Designing a minibinder against an OsmC family protein

The target is an OsmC family protein from Candidatus Binatus sp.

Target sequence: MPATDSSQEPRHHRDVTVDAVGNSLNAEVKYGAMRWRLSGEDPAALDPVSSFLGALGGCLLMSLRVAARVRKVELGRSSVHVRANEKGHLREIKVELQVESNANDEQLHRLVEVAERGCHIRNLIRDEIAFGLTVTRISALRAASEEHG

Starting binder sequence: GALDRVRAQAPQGGSVSSIAEWNAIFDEFADLFLEVEELIGGPSPELDELELRLMDPDWRAHMEPPEEPNELPVTWAELYDLLTRLEALRDRVQ

Computed backbone of the complex, before any changes:
């Protein structure tokens, strides 16, 4: 009875275990074979808020690549810098995207709009948190290579 | 093309079994999406929701090759639903 009603369709599970480390402000995250530590007390370790910012940045970069693929826009290297301002709680997040592309500004802003809309982690952020997202085309190296003899 | 395969496979159930086939299907859906967007004259809420299905990271996550093939998370029925909705939008504006 239970064995037949779940095996015919794909499951989309995200399953992590997080274990406390004694009475400390440390935790060990387990995902498959991967293990990493989060810390609220060790400045040499990743803290939970910074871990969240990294997940947000990664989500936006991956969403940007998918949006570009849908819209047939070629992207080169890309990166993102994510900052958060806190006073007792998260108040503001600023995201700065940088991409290599032949896309013009209108195309690039459109891709970023689509990427933001498609980013699951962005969509979890409450409207009360100020959110800024900017994109800059990296053109300094391409501008030099566009000068022909 | 690859979208004809979606129509053929949906009644039989199951999931896409090949990364190469999935990539071809994705690219043809992208072509159809762009065609519909052009016919409508730009973005619309209904079309935006269909684009989000193409952007679903769970559909893309299965693109990585494990040591043993995992069941792909995207089913032929889900793809047929997306195809039908995009085609209905296209037909309404013509």
């Amino acid at each position: 009875m239970p064995a037949t009603d779940s095996s015919q369709e794909p499951r989309h599970h995200r399953d992590v275990t997080v274990d406390a480390v004694g009475n400390s402000l440390n935790a060990e995250v387990k995902y498959g074979a991967m293990r990493w530590r989060l810390s609220g007390e060790d400045p040499a370790a990743l803290d939970p808020v910074s871990s969240f910012l990294g997940a947000l940045g990664g989500c936006l970069l991956m969403s940007l690549r998918v949006a570009a693929r849908v819209r047939k826009v070629e992207l080169g290297r890309s990166s993102v810098h994510v900052r958060a301002n806190e006073k007792g709680h998260l108040r503001e997040i600023k995201v700065e995207l940088q991409v290599e592309s032949n896309a013009n500004d209108e195309q690039l802003h459109r891709l970023v709009e689509v990427a933001e809309r498609g980013c699951h982690i962005r969509n979890l952020i409450r409207d009360e948190i100020a959110f800024g997202l900017t994109v800059t085309r990296i053109s300094a190296l391409r501008a030099a290579s566009e000068e022909h003899g | 093309g690859a979208l004809d395969r979606v129509r053929a496979q949906a009644p039989q159930g199951g999931s896409v079994s090949s990364i190469a086939e999935w990539n071809a299907i994705f690219d043809e859906f992208a072509d159809l999406f762009l065609e519909v967007e052009e016919l409508i004259g730009g973005p619309s809420p209904e079309l935006d929701e269909l684009e989000l299905r193409l952007m679903d990271p769970d559909w893309r996550a299965h693109m990585e090759p494990p040591e043993e093939p995992n069941e792909l998370p995207v089913t032929w029925a889900e793809l047929y639903d997306l195809l039908t909705r995009l085609e209905a939008l296209r037909d309404r504006v013509q």

Every structure and outcome here is computed by a prediction model, with nothing measured in the lab.

With the starting binder as the reference, what does D31V do? This mutant is predicted to bind worse. Asp31, in the binder's second helix, forms a salt bridge with the target's Lys72, whereas valine only grazes that lysine. Losing the charge pair is the likely cost, and Asp31 stays.

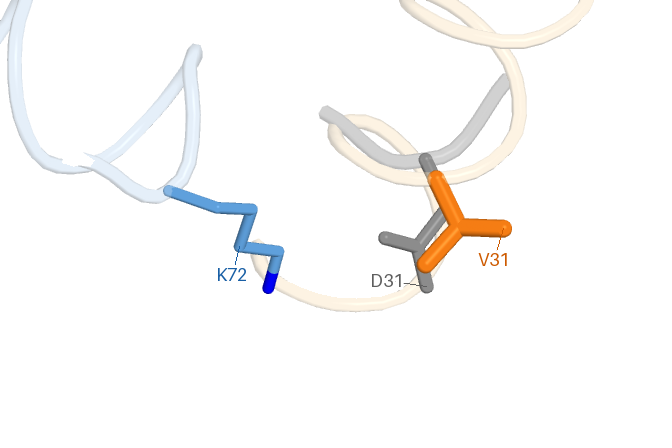
D31V beside the target's Lys72, with the old side chain in gray, the new one in orange and target residues in blue. Dashes in these pictures mark polar contacts in a single prediction; the discussion ignores those that don't recur across predictions.

How does E71I, in a binder loop, compare? It ranks about level with the reference and is not kept. The binder's Glu71 has no lasting contact with the target, and isoleucine just brushes the target's Arg11 and His13. The pose shifts and the binder's Pro43 leaves the target's Arg110, at no evident net cost.

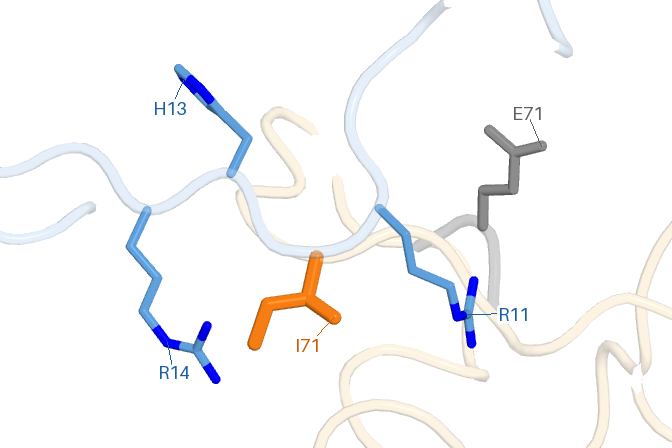
E71I near the target's Arg11, His13 and Arg14, with the old binder laid onto the new pose.

What happens with A30R in the second helix? Computed binding goes down sharply. The binder's Ala30 rests against the target's Val70. Arginine still touches Val70, reaches Lys72 and hydrogen bonds to the backbone of Arg69, but it brings a positive charge close to both basic residues. The binder's Asn23 also loses a hydrogen bond to Arg69, and Asp27 its salt bridge there. Repulsion and bulk may both contribute, and the edit is dropped.

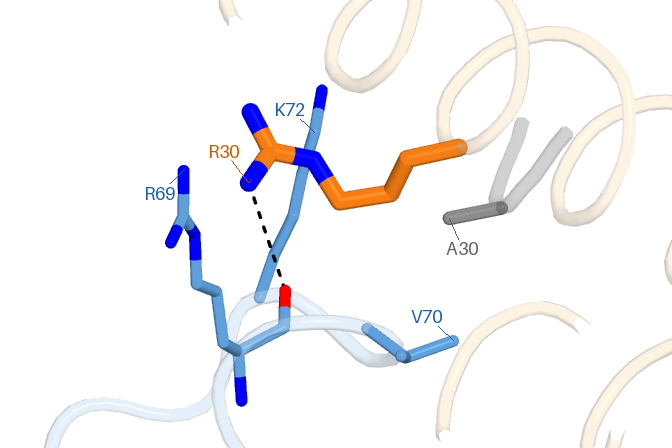
A30R with the target's Arg69, Val70 and Lys72.

One turn earlier in that helix, what is the effect of F26W? It is predicted to be neutral. The binder's Phe26 lies against the target's Val66, Arg69 and Val70, and tryptophan keeps only the last two. In a shifted pose, the binder's Trp59 meets the target's Ser63, while the Asp27 bridge to Arg69 and the Pro43 contact with Arg110 disappear. The larger ring brings no net advantage, so the reference is unchanged.

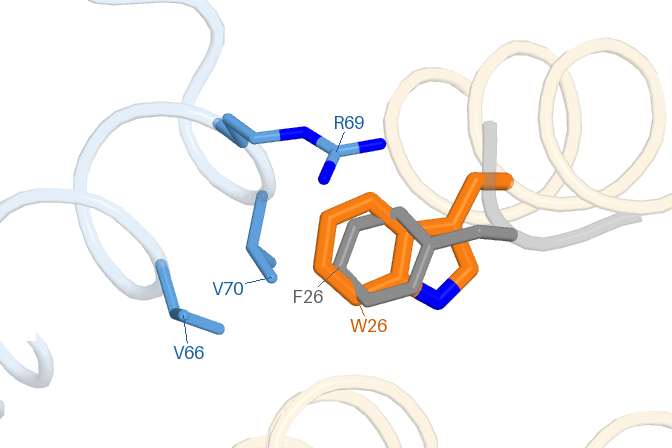
F26W with the target's Val66, Arg69 and Val70.

How does the binder respond to A30V? It is far less likely to bind, by the model. Valine keeps alanine's contact with the target's Val70 and adds Lys72, but the binder's Leu34 comes away from the target's Arg71, and Asp48 no longer packs against Arg117. Since valine is uncharged, this suggests that even a little extra bulk here disturbs the fit. Ala30 remains.

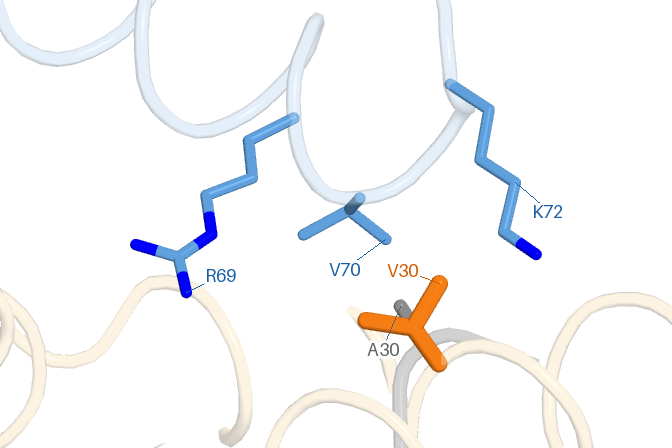
A30V with the target's Arg69, Val70 and Lys72.

In the binder's third helix, what follows from L52A? The mutant ranks lower and is set aside. Leu52 leans on the target's Arg117, whose side chain offers a nonpolar stem as well as a charged tip. Alanine makes no persistent contact, probably because it is too short to reach.

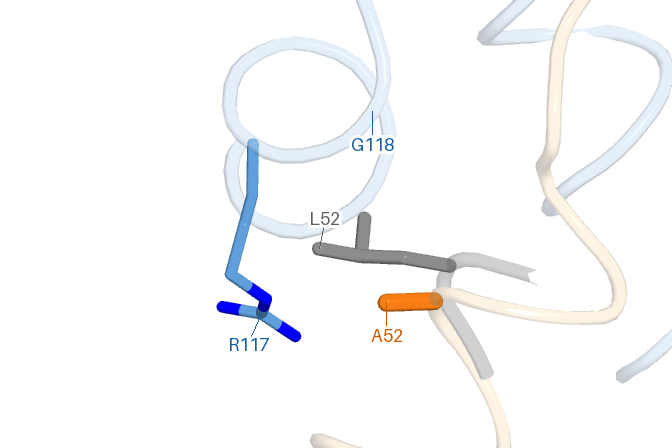
L52A with the target's Arg117 and Gly118.

And L52W at the same position? This edit is predicted to be deleterious. Tryptophan trades the target's Arg117 for Gly118 and His120. The binder's Glu51 gains contact with the target's Val70 and its Arg60 with His12, while Asp27 loses its bridge to Arg69. Both replacements give up leucine's contact with Arg117, which suggests that this particular fit matters. Leu52 is retained.

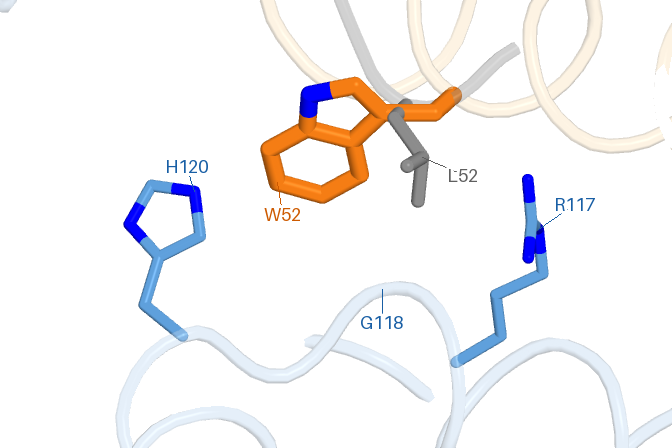
L52W with the target's Arg117, Gly118 and His120.

Where does L34A, in the second helix, leave the binder? Computed binding goes down. Leu34 nestles against the target's Arg71 and Lys72, and alanine holds on to neither. A nonpolar side chain of some length seems useful for covering the stems of these basic residues, and the leucine stays.

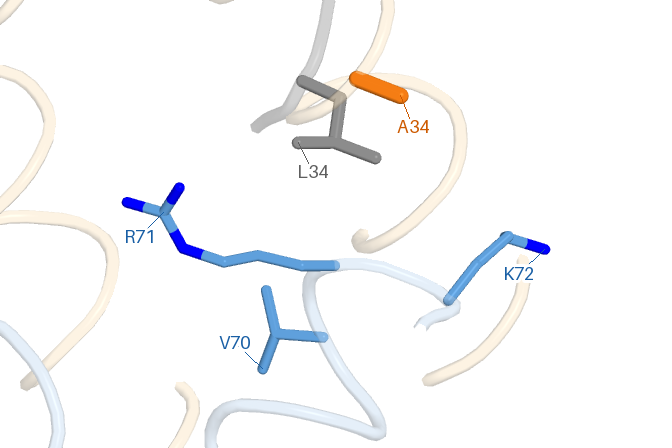
L34A with the target's Val70, Arg71 and Lys72.

What comes of E71K, a charge reversal in the binder loop? Predicted binding is essentially unchanged. Neither glutamate nor lysine keeps a contact with the target, although the pose moves and the binder's Asp27 parts from the target's Arg69. With isoleucine also neutral, this position appears to matter little, and the edit is not adopted.

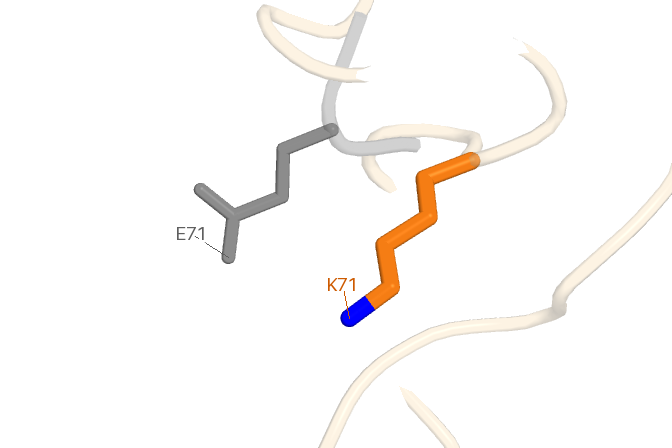
E71K, with the old binder laid onto the new pose and no target residue close enough to draw.

How does A30D fare? It is predicted to bind much worse. The model cannot place this mutant on the target with confidence, so there are no new contacts to compare with alanine's. An acid might seem to suit the target's nearby Arg69 and Lys72, but it would also put a charge against nonpolar Val70. Positive, nonpolar and negative replacements all rank far lower, pointing to size as the shared problem. The reference keeps Ala30.

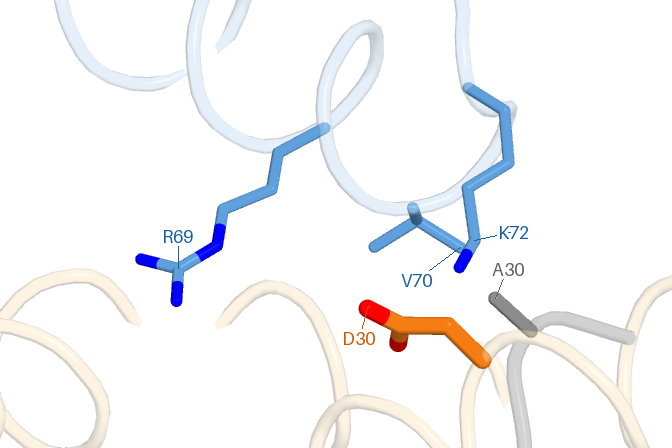
A30D with the target's Arg69, Val70 and Lys72.

What does the model make of E37K in the second helix? The mutant ranks about the same and is not carried forward. The binder's Glu37 forms salt bridges with the target's Arg71 and Arg110. Lysine gives up both and sits near the like charge of Arg71, while the binder's Pro43 slips off Arg110. These contacts do not explain the neutral result.

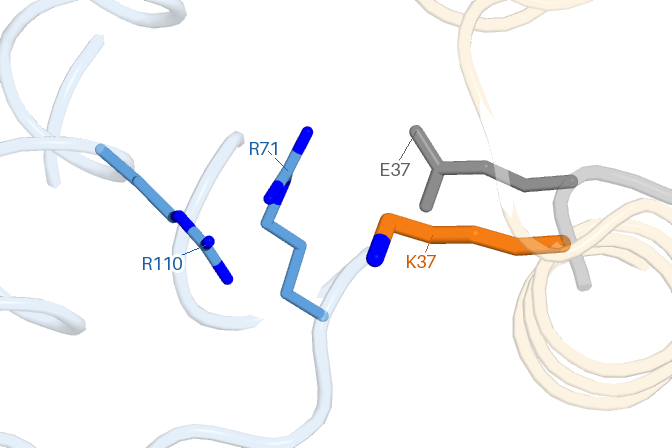
E37K with the target's Arg71 and Arg110.

What about D27R, in the same helix? It is about as likely to bind as the reference, by the model. The binder's Asp27 pairs with the target's Arg69, whereas arginine only skims Lys72. The pose shifts, bringing the binder's Asp58 onto the target's Val66 and Trp59 onto Ser63, which may offset the lost bridge. The reference stands.

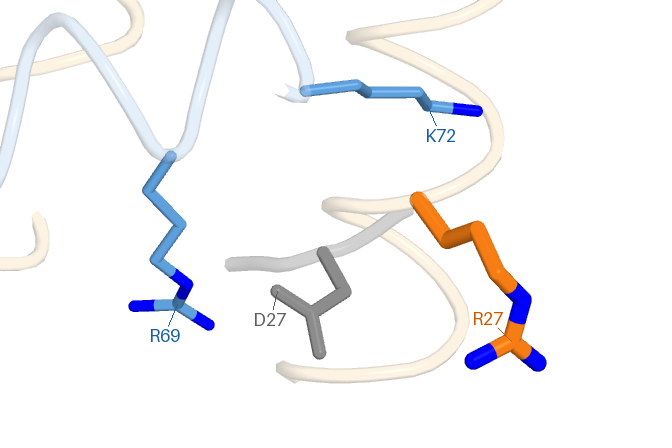
D27R with the target's Arg69 and Lys72.

How does F26Q rank? It comes out roughly even and is not kept. Glutamine makes only glancing contact with the target's Arg69 and Val70, and none with Val66. The binder's Asp27 switches its salt bridge from Arg69 to Lys72, and Trp59 reaches the target's Ser63. A large nonpolar ring thus seems dispensable at position 26, perhaps because other contacts adjust.

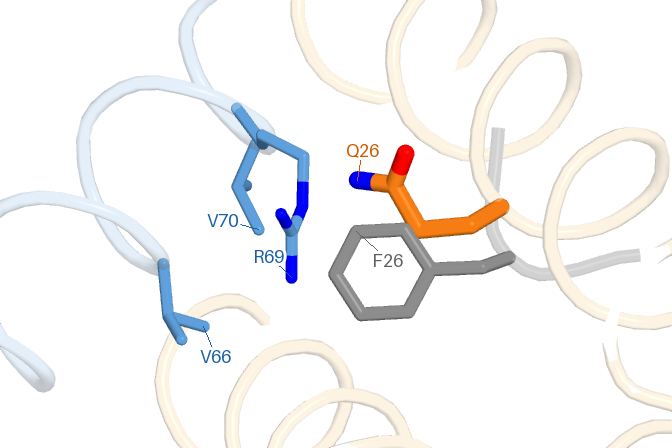
F26Q with the target's Val66, Arg69 and Val70.

What does L86F do in the binder's fourth helix? This mutant is predicted to bind better and becomes the reference. Neither leucine nor phenylalanine has a lasting contact with the target. Elsewhere, the binder's Pro43 and Asp48 stop packing against the target's Arg110 and Arg117, respectively, so the contacts do not account for the gain. An effect on packing within the binder is possible, but that is conjecture.

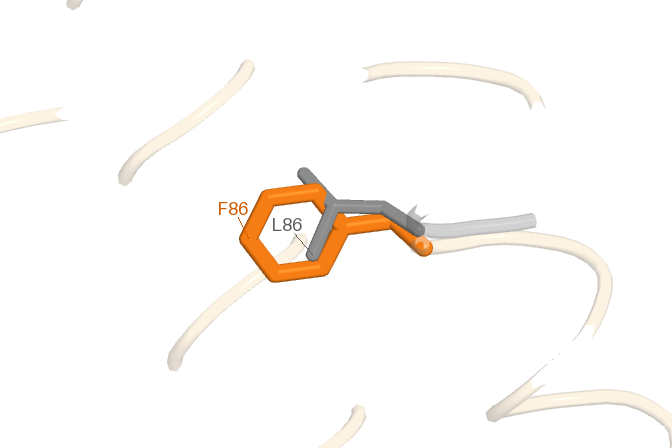
L86F, with no target residue close enough to draw.

With Phe86 in place, what is the result of F26H? Computed binding goes up, and this mutant takes over as the reference. Histidine touches the target's Arg69 and Val70, just as phenylalanine does in the L86F binder, but the pose changes. The binder's Asp27 moves its salt bridge from Arg69 to Lys72, and Asp58 now lies against Arg69 and pairs with its charge. The binder's Asn23 loses a backbone hydrogen bond to Arg69, and Met55 leaves the target's Ser63.

The gain may come from this rearrangement around a smaller, more polar ring. The Asp27 switch alone is an unlikely explanation, since it also occurs with the neutral F26Q.

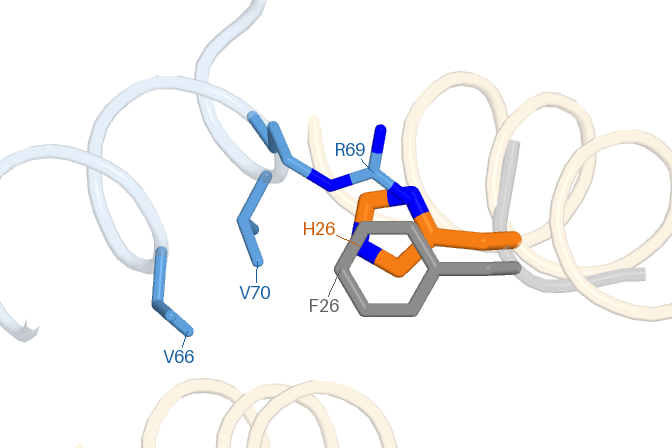
F26H with the target's Val66, Arg69 and Val70.

On the L86F+F26H binder, how does N23D in the second helix perform? It is predicted to be neutral. Asn23 hydrogen bonds to the target's Arg69, and aspartate turns that link into a salt bridge. The charge may add little because the binder's Asp58 already pairs with this arginine. Asn23 stays.

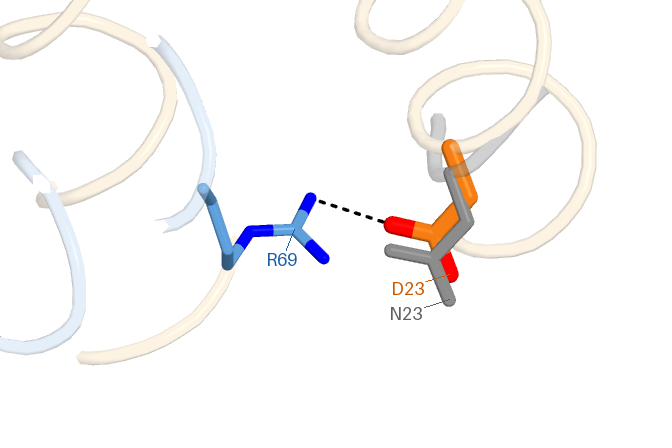
N23D with the target's Arg69.

The best design overall is L86F+F26H, which ranks far higher than the starting binder and has a confidently predicted interface.

Final binder sequence: GALDRVRAQAPQGGSVSSIAEWNAIHDEFADLFLEVEELIGGPSPELDELELRLMDPDWRAHMEPPEEPNELPVTWAELYDLLTRFEALRDRVQ

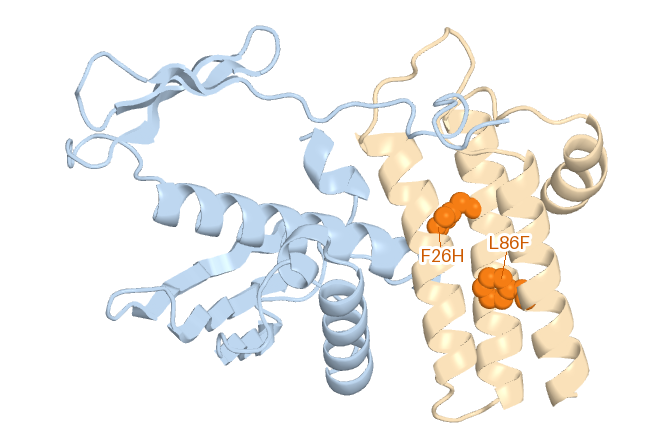
The final complex, with the target in pale blue, the binder in pale orange and the side chains changed by L86F+F26H as orange spheres.

What does this target want from a binder? The predictions favor close nonpolar packing around the target's Val70, with acidic partners for the basic residues nearby. The binder's second helix supplies a small alanine at position 30, leucine at 34 against Arg71 and Lys72, and aspartate at 31 to pair with Lys72. The third helix supplies leucine at 52 against Arg117. Histidine is favored at binder position 26, and phenylalanine at 86 away from the interface, though tryptophan and glutamine at 26 are tolerated in the starting binder.

Other binder residues contribute modelled contacts but are untested by edits. Phe33, Leu54, Met55 and Trp59 together cover a patch that includes the target's Met62, Val66, Val70 and Val114, while Asp48, Glu51 and Asp58 pair with its Arg110, Arg71 and Arg69, respectively.

Above all, the predictions argue against enlarging the binder's Ala30. They also disfavor shortening Leu34, making Leu52 much smaller or larger, and swapping Asp31 for valine. Not every salt bridge counts equally, since reversing the charge at binder position 27 or 37, or adding one at 23, leaves computed binding about where it was.